# Mutating a nanobody against a thioredoxin-like protein

The target is a thioredoxin-like fold domain-containing protein from Methanosarcinales.

Target sequence: MPKVTLVHADWCRLCPAASKLWKSLQSEYEFEYEEVDIDTEKGQELAGKHSIMGVPTTIIDDEVIYVGVPEKDEAVSMLS

Starting nanobody, numbered sequentially along the chain: DVQLVESGGGLVQPGGSLRLSCAASGFTLRDYAMGWFRQAPGKEREFIGTILAQGGRTWYAVSEKGRFTISRDNSKNTLYLQMNSLRPEDTAVYYCARSDEEYNIANAAYWGQGTLVTVSS

A model of the two together, with the target as the first chain:
Amino acid sequence: MPKVTLVHADWCRLCPAASKLWKSLQSEYEFEYEEVDIDTEKGQELAGKHSIMGVPTTIIDDEVIYVGVPEKDEAVSMLS
Amino acid sequence: DVQLVESGGGLVQPGGSLRLSCAASGFTLRDYAMGWFRQAPGKEREFIGTILAQGGRTWYAVSEKGRFTISRDNSKNTLYLQMNSLRPEDTAVYYCARSDEEYNIANAAYWGQGTLVTVSS
């Protein structure tokens, strides 16, 4: 079962759209989901570990898969 | 037209410091996410850090461990990279870059030609 981590920030106006998308997909697809604020200690560790270049960023199974807000079809494809 | 010009590179001894500049023209620097990258001979281009639009939030690749600081002077439309405690492995061509986006530097669209930093005793 894949684990999806959304790296986001309070000041990021695009991040709510990414959050809404991933949360809506949990009713249709099976995956673990967490959100990590980039301004927290954990967020900064992820940013350094993965060389994160912005928010929102989607990490699946410890690999950066997407930067930005994906379309639904794109997000679904990332789960397979 | 958008142009980025890096300067300030050169030869420096291990343990030394150097400040790189990135003069921007054709756009207002604080309206875009900006970043610093470097490329050592025979290696892939490496992300150093970013400064985002407006609020100026920064973060860095873990490999720098607090040695490098990104700043900007909006009145001079110039981005800076302060490098301290330099090591031979920091030898590389350093690039500044601009995204078309406010919150990320991924897939940066505009790049400078680079400035060479050589760290050697």

All structures and outcomes here come from computation, not from an assay.

## 1. Positions 104 and 106

After mutation of N to V at position 104 and A to L at position 106, the binder is predicted to bind more loosely. In the parent, both CDR3 residues touch target V67, with N104 also meeting target G54 and A106 target M53. The variant cannot be placed reliably, so contacts do not show which mutation is responsible. The parent stays.

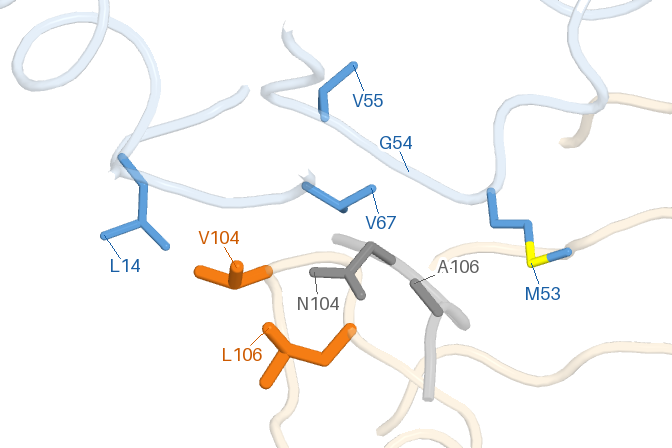
N to V at 104 and A to L at 106, overlaid on the parent's pose, with old side chains gray, new ones orange, and target residues including M53, G54 and V67 blue. These views use one predicted model apiece and draw its polar contacts as dashes; some don't hold up in repeat predictions, and the text doesn't count them.

## 2. Position 55

Following G to P at position 55, the complex shows essentially unchanged predicted binding. Proline gives this CDR2 position a steady contact with target W11. Meanwhile, binder Y103 gains a hydrogen bond to the W11 backbone but loses packing against target L14 and V55, so the changes may cancel. The parent keeps glycine.

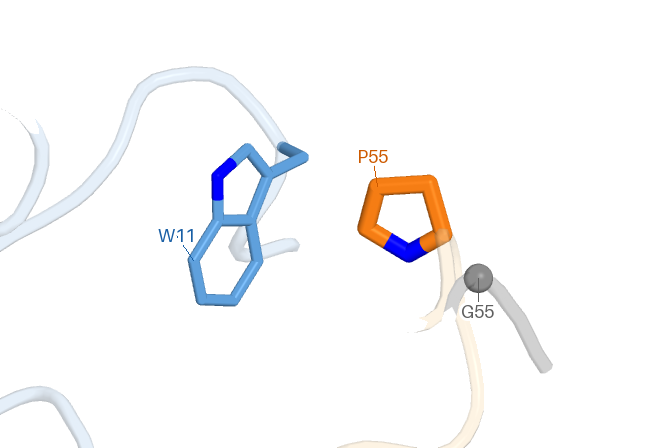
G to P at 55, beside target W11.

## 3. Positions 57 and 105

For this binder, R to L at position 57 with I to Y at position 105 is predicted to hinder binding. The parent's R57 lies against target W11 and forms a salt bridge with target D39, while its I105 holds target M53 through packing and a backbone hydrogen bond. The variant's own contacts are uncertain, and neither mutation is kept.

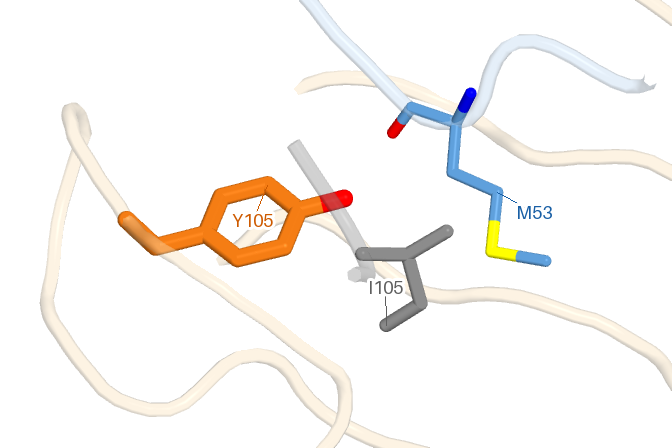
I to Y at 105, overlaid on the parent's pose beside target M53.

## 4. Position 57

Computed binding after R to L at position 57 alone is weaker. No dependable pose emerges, but leucine cannot pair with the negative charge of target D39, which plausibly explains the loss. Arginine stays.

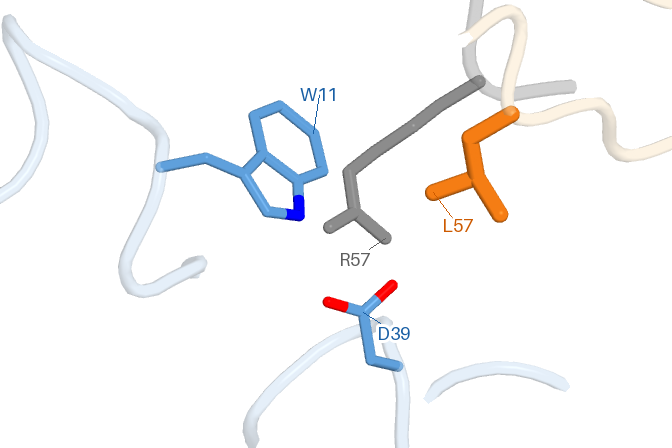
R to L at 57, with target W11 and D39.

## 5. Positions 52 and 104

The variant with L to V at position 52 and N to Y at position 104 looks, in the model, like a better binder than the parent. The smaller valine in CDR2 still touches target W11. Tyrosine keeps asparagine's contacts with target G54 and V67 and extends to G68, though an added contact does not establish which mutation helps. Both are carried forward.

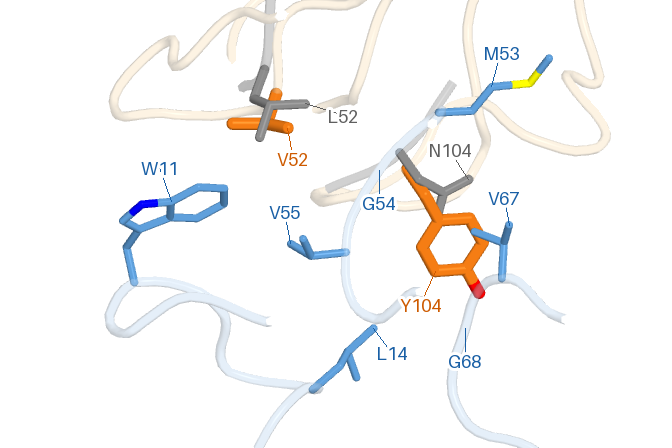
L to V at 52 and N to Y at 104, with target W11, G54, V67 and G68.

## 6. Position 55

Set against the new parent, the variant with G to P at position 55 is predicted to bind better. Proline again reaches target W11, offering a nonpolar ring to the indole where glycine has no side chain. This time no contacts are lost elsewhere, which may explain the difference from variant 2. Proline joins the parent.

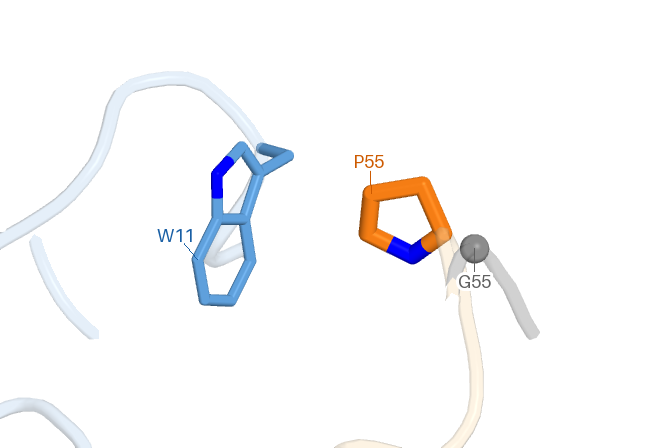
G to P at 55, next to target W11.

## 7. Positions 55 and 103

After P to M at position 55 and Y to L at position 103, the binder is expected to bind far more loosely. Methionine still meets target W11. Leucine retains contact with target W11, C12 and L14 and the backbone hydrogen bond to target V55, but loses tyrosine's packing against target R13 and V55 and its hydrogen bond to R13. These losses suggest position 103 as the cause without isolating it. The parent stays.

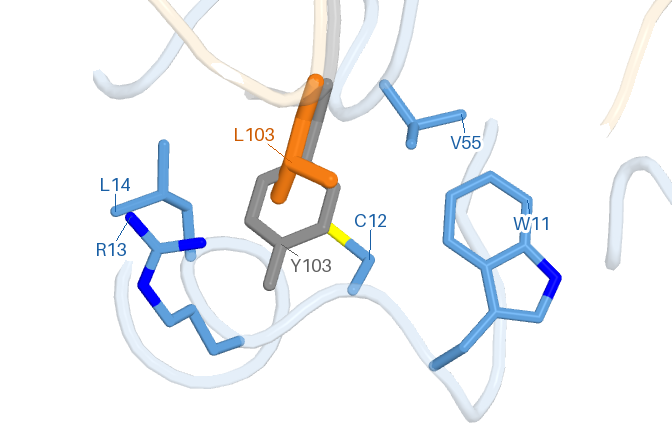
Y to L at 103, among target W11, C12, R13, L14 and V55.

## 8. Positions 102 and 104

Following E to Y at position 102 and Y to P at position 104, the complex shows severely impaired predicted binding. The variant has no trustworthy pose to inspect. Removing glutamate's charge rules out its salt bridge with target R13, and proline may distort CDR3 where tyrosine meets target G54, V67 and G68. Both mutations are dropped.

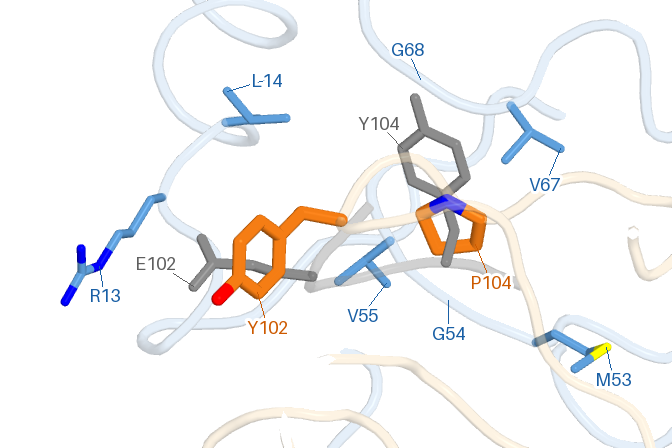
E to Y at 102 and Y to P at 104, with target R13, G54, V67 and G68.

## 9. Position 55

For this binder, P to A at position 55 hinders modelled binding. The steady contact with target W11 disappears, probably because a lone methyl group has too little reach. Proline stays.

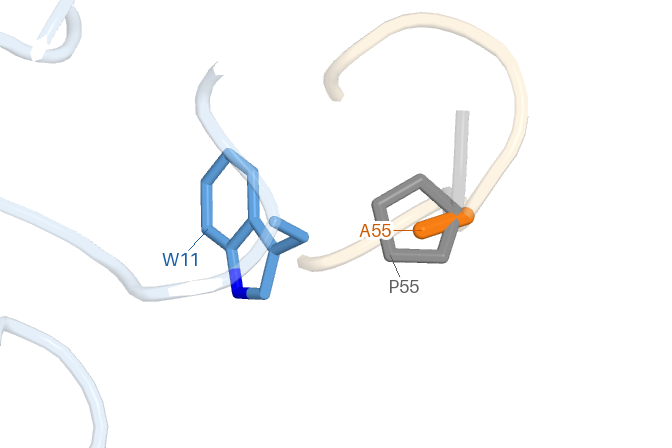
P to A at 55, beside target W11.

## 10. Positions 55 and 103

Predicted binding after P to R at position 55 and Y to I at position 103 is much weaker. Both parent residues touch target W11, and Y103 also hydrogen-bonds to target R13. Isoleucine lacks tyrosine's ring and hydroxyl, and arginine introduces a long, charged side chain. Either could be costly, but the pose is too uncertain to interpret. Neither is kept.

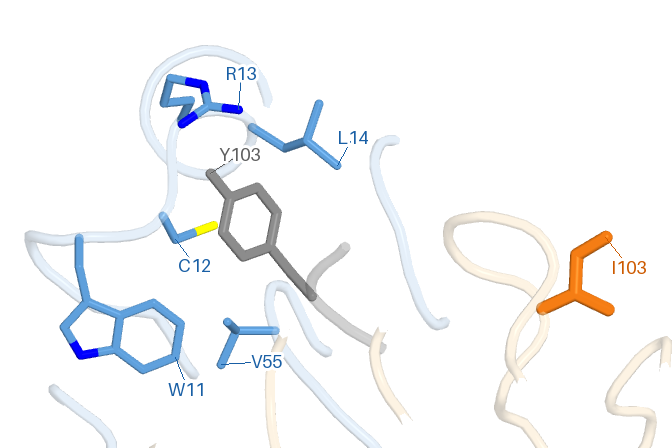
Y to I at 103, overlaid on the parent's pose near target W11, R13 and V55.

## 11. Position 52

The variant with V to L at position 52 looks, by prediction, like a far worse binder than the parent. Both residues touch target W11, so the contacts do not explain the gap, though the shorter valine may fit the space better. This single reversal shows that valine matters in the present parent, and it stays.

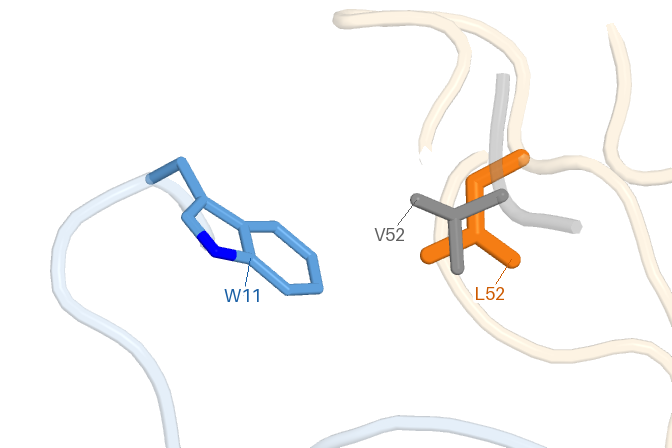
V to L at 52, beside target W11.

## 12. Position 102

Compared with the parent, the variant with E to D at position 102 has worse computed binding. The salt bridge with target R13 survives, and binder F47 even gains a contact with target I52, so no lost contact accounts for the result. Perhaps the shorter aspartate pairs with less favorable geometry. Glutamate stays.

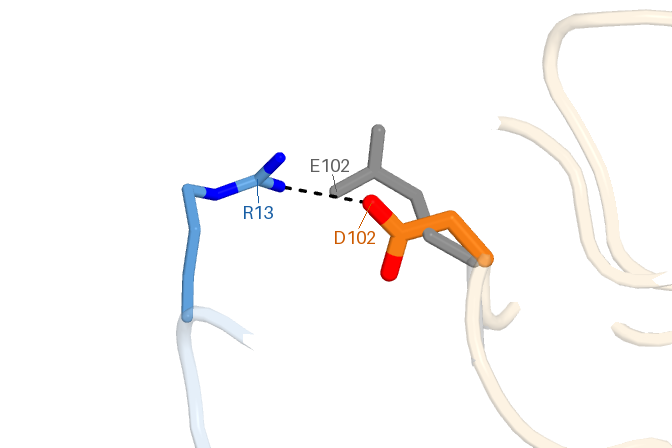
E to D at 102, with target R13.

## 13. Positions 57 and 104

After R to F at position 57 and Y to F at position 104, the binder is predicted to bind less tightly. Binder F104 preserves the contacts with target G54, V67 and G68. Binder F57 touches target W11 and D39 but forms no salt bridge. That loss would agree with variant 4, although the missing hydroxyl at 104 could also contribute. The parent stays.

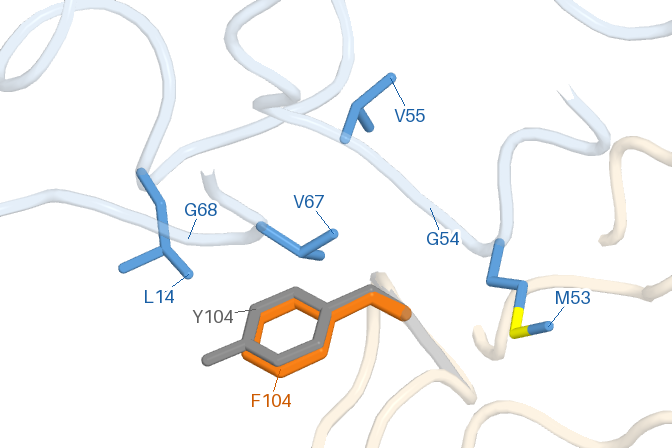
Y to F at 104, with target G54, V67 and G68.

## 14. Position 106

Following A to G at position 106, the complex shows improved predicted binding. Alanine rests against target M53 and V67, whereas glycine only grazes M53. Binder Y104 trades target G68 for M53, and binder Y103 loses target L14. Added contact thus seems an unlikely explanation, and glycine may instead let CDR3 settle with less strain. This variant becomes the parent.

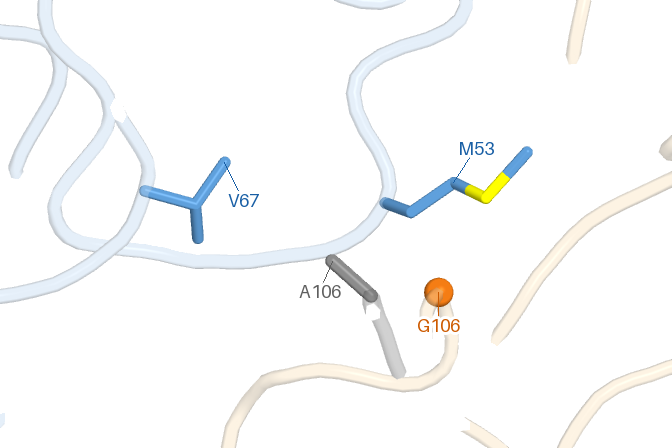
A to G at 106, with target M53 and V67.

## 15. Positions 103 and 106

For this binder, Y to L at position 103 with G to V at position 106 greatly hinders predicted binding. Leucine picks up target L14 but gives up hydrogen bonds to target W11 and R13 and packing against target V55. Valine meets target M53 and V67, and binder Y104 shifts from target M53 back to G68. The variant may suffer both from losing tyrosine and from undoing the arrangement glycine allows. It is set aside.

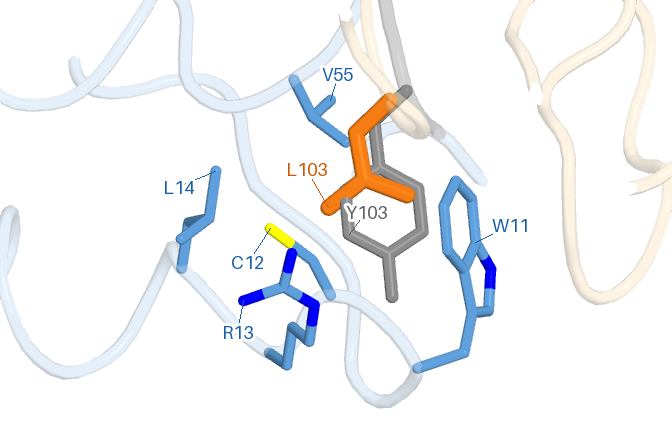
Y to L at 103, near target W11, R13, L14 and V55.

## 16. Positions 55 and 104

Modelled binding after P to V at position 55 and Y to N at position 104 is stronger. Valine maintains the nonpolar contact with target W11. Asparagine keeps target G54 and V67 but releases target M53, which binder framework residue F37 now touches. Neither mutation can be credited separately, and both are carried forward.

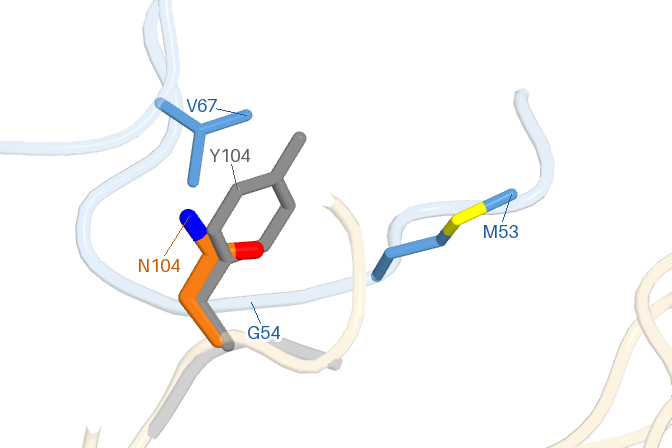
Y to N at 104, with target M53, G54 and V67.

## 17. Positions 55 and 103

The variant with V to W at position 55 and Y to M at position 103 looks, in the model, like a worse binder than the parent. Tryptophan keeps the contact with target W11 and adds a hydrogen bond to its backbone. Methionine loses tyrosine's hydrogen bond to that backbone but preserves its other contacts. A flexible chain may replace the ring poorly, or tryptophan may be too bulky. The parent stays.

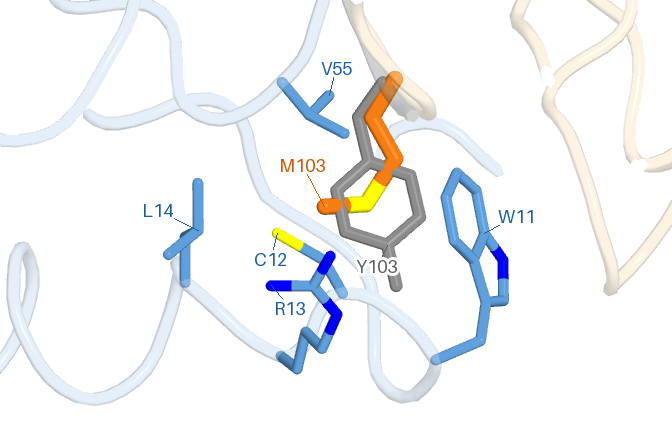
Y to M at 103, among target W11, C12, L14 and V55.

## What the predictions favor

The best design overall is variant 16: DVQLVESGGGLVQPGGSLRLSCAASGFTLRDYAMGWFRQAPGKEREFIGTIVAQVGRTWYAVSEKGRFTISRDNSKNTLYLQMNSLRPEDTAVYYCARSDEEYNIGNAAYWGQGTLVTVSS

It carries L to V at position 52, G to V at position 55 and A to G at position 106, and is predicted to bind far better than the start.

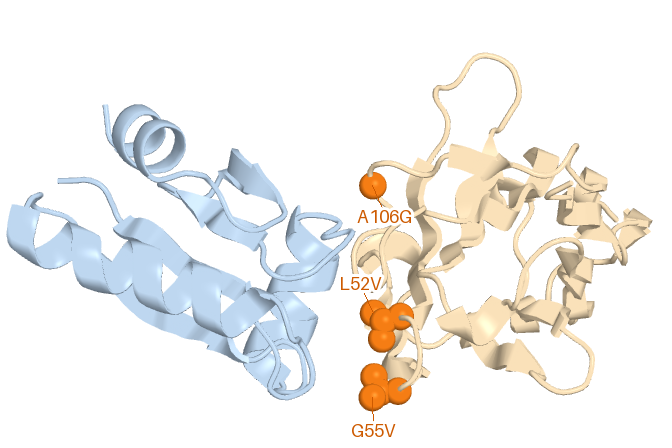
The final complex, with the target pale blue, the binder pale orange and side chains that differ from the start as orange spheres.

The predictions favor surrounding target W11 with compact nonpolar residues at binder positions 52 and 55, alongside binder W59 and Y103. They also favor two charge pairs, binder R57 with target D39 and binder E102 with target R13.

Along the target loop from I52 to V55, binder W59, Y103 and I105 hydrogen-bond to the backbone, while binder F37, F47 and I105 give target M53 hydrophobic partners. Glycine does best at binder position 106, and both asparagine and tyrosine at 104 appear in improved variants.

The predictions argue against leucine at 52, alanine at 55, an uncharged residue at 57 and a shorter acid at 102. Every variant replacing binder Y103 also fares worse, though always with a second mutation, so keeping that tyrosine is the better-supported choice.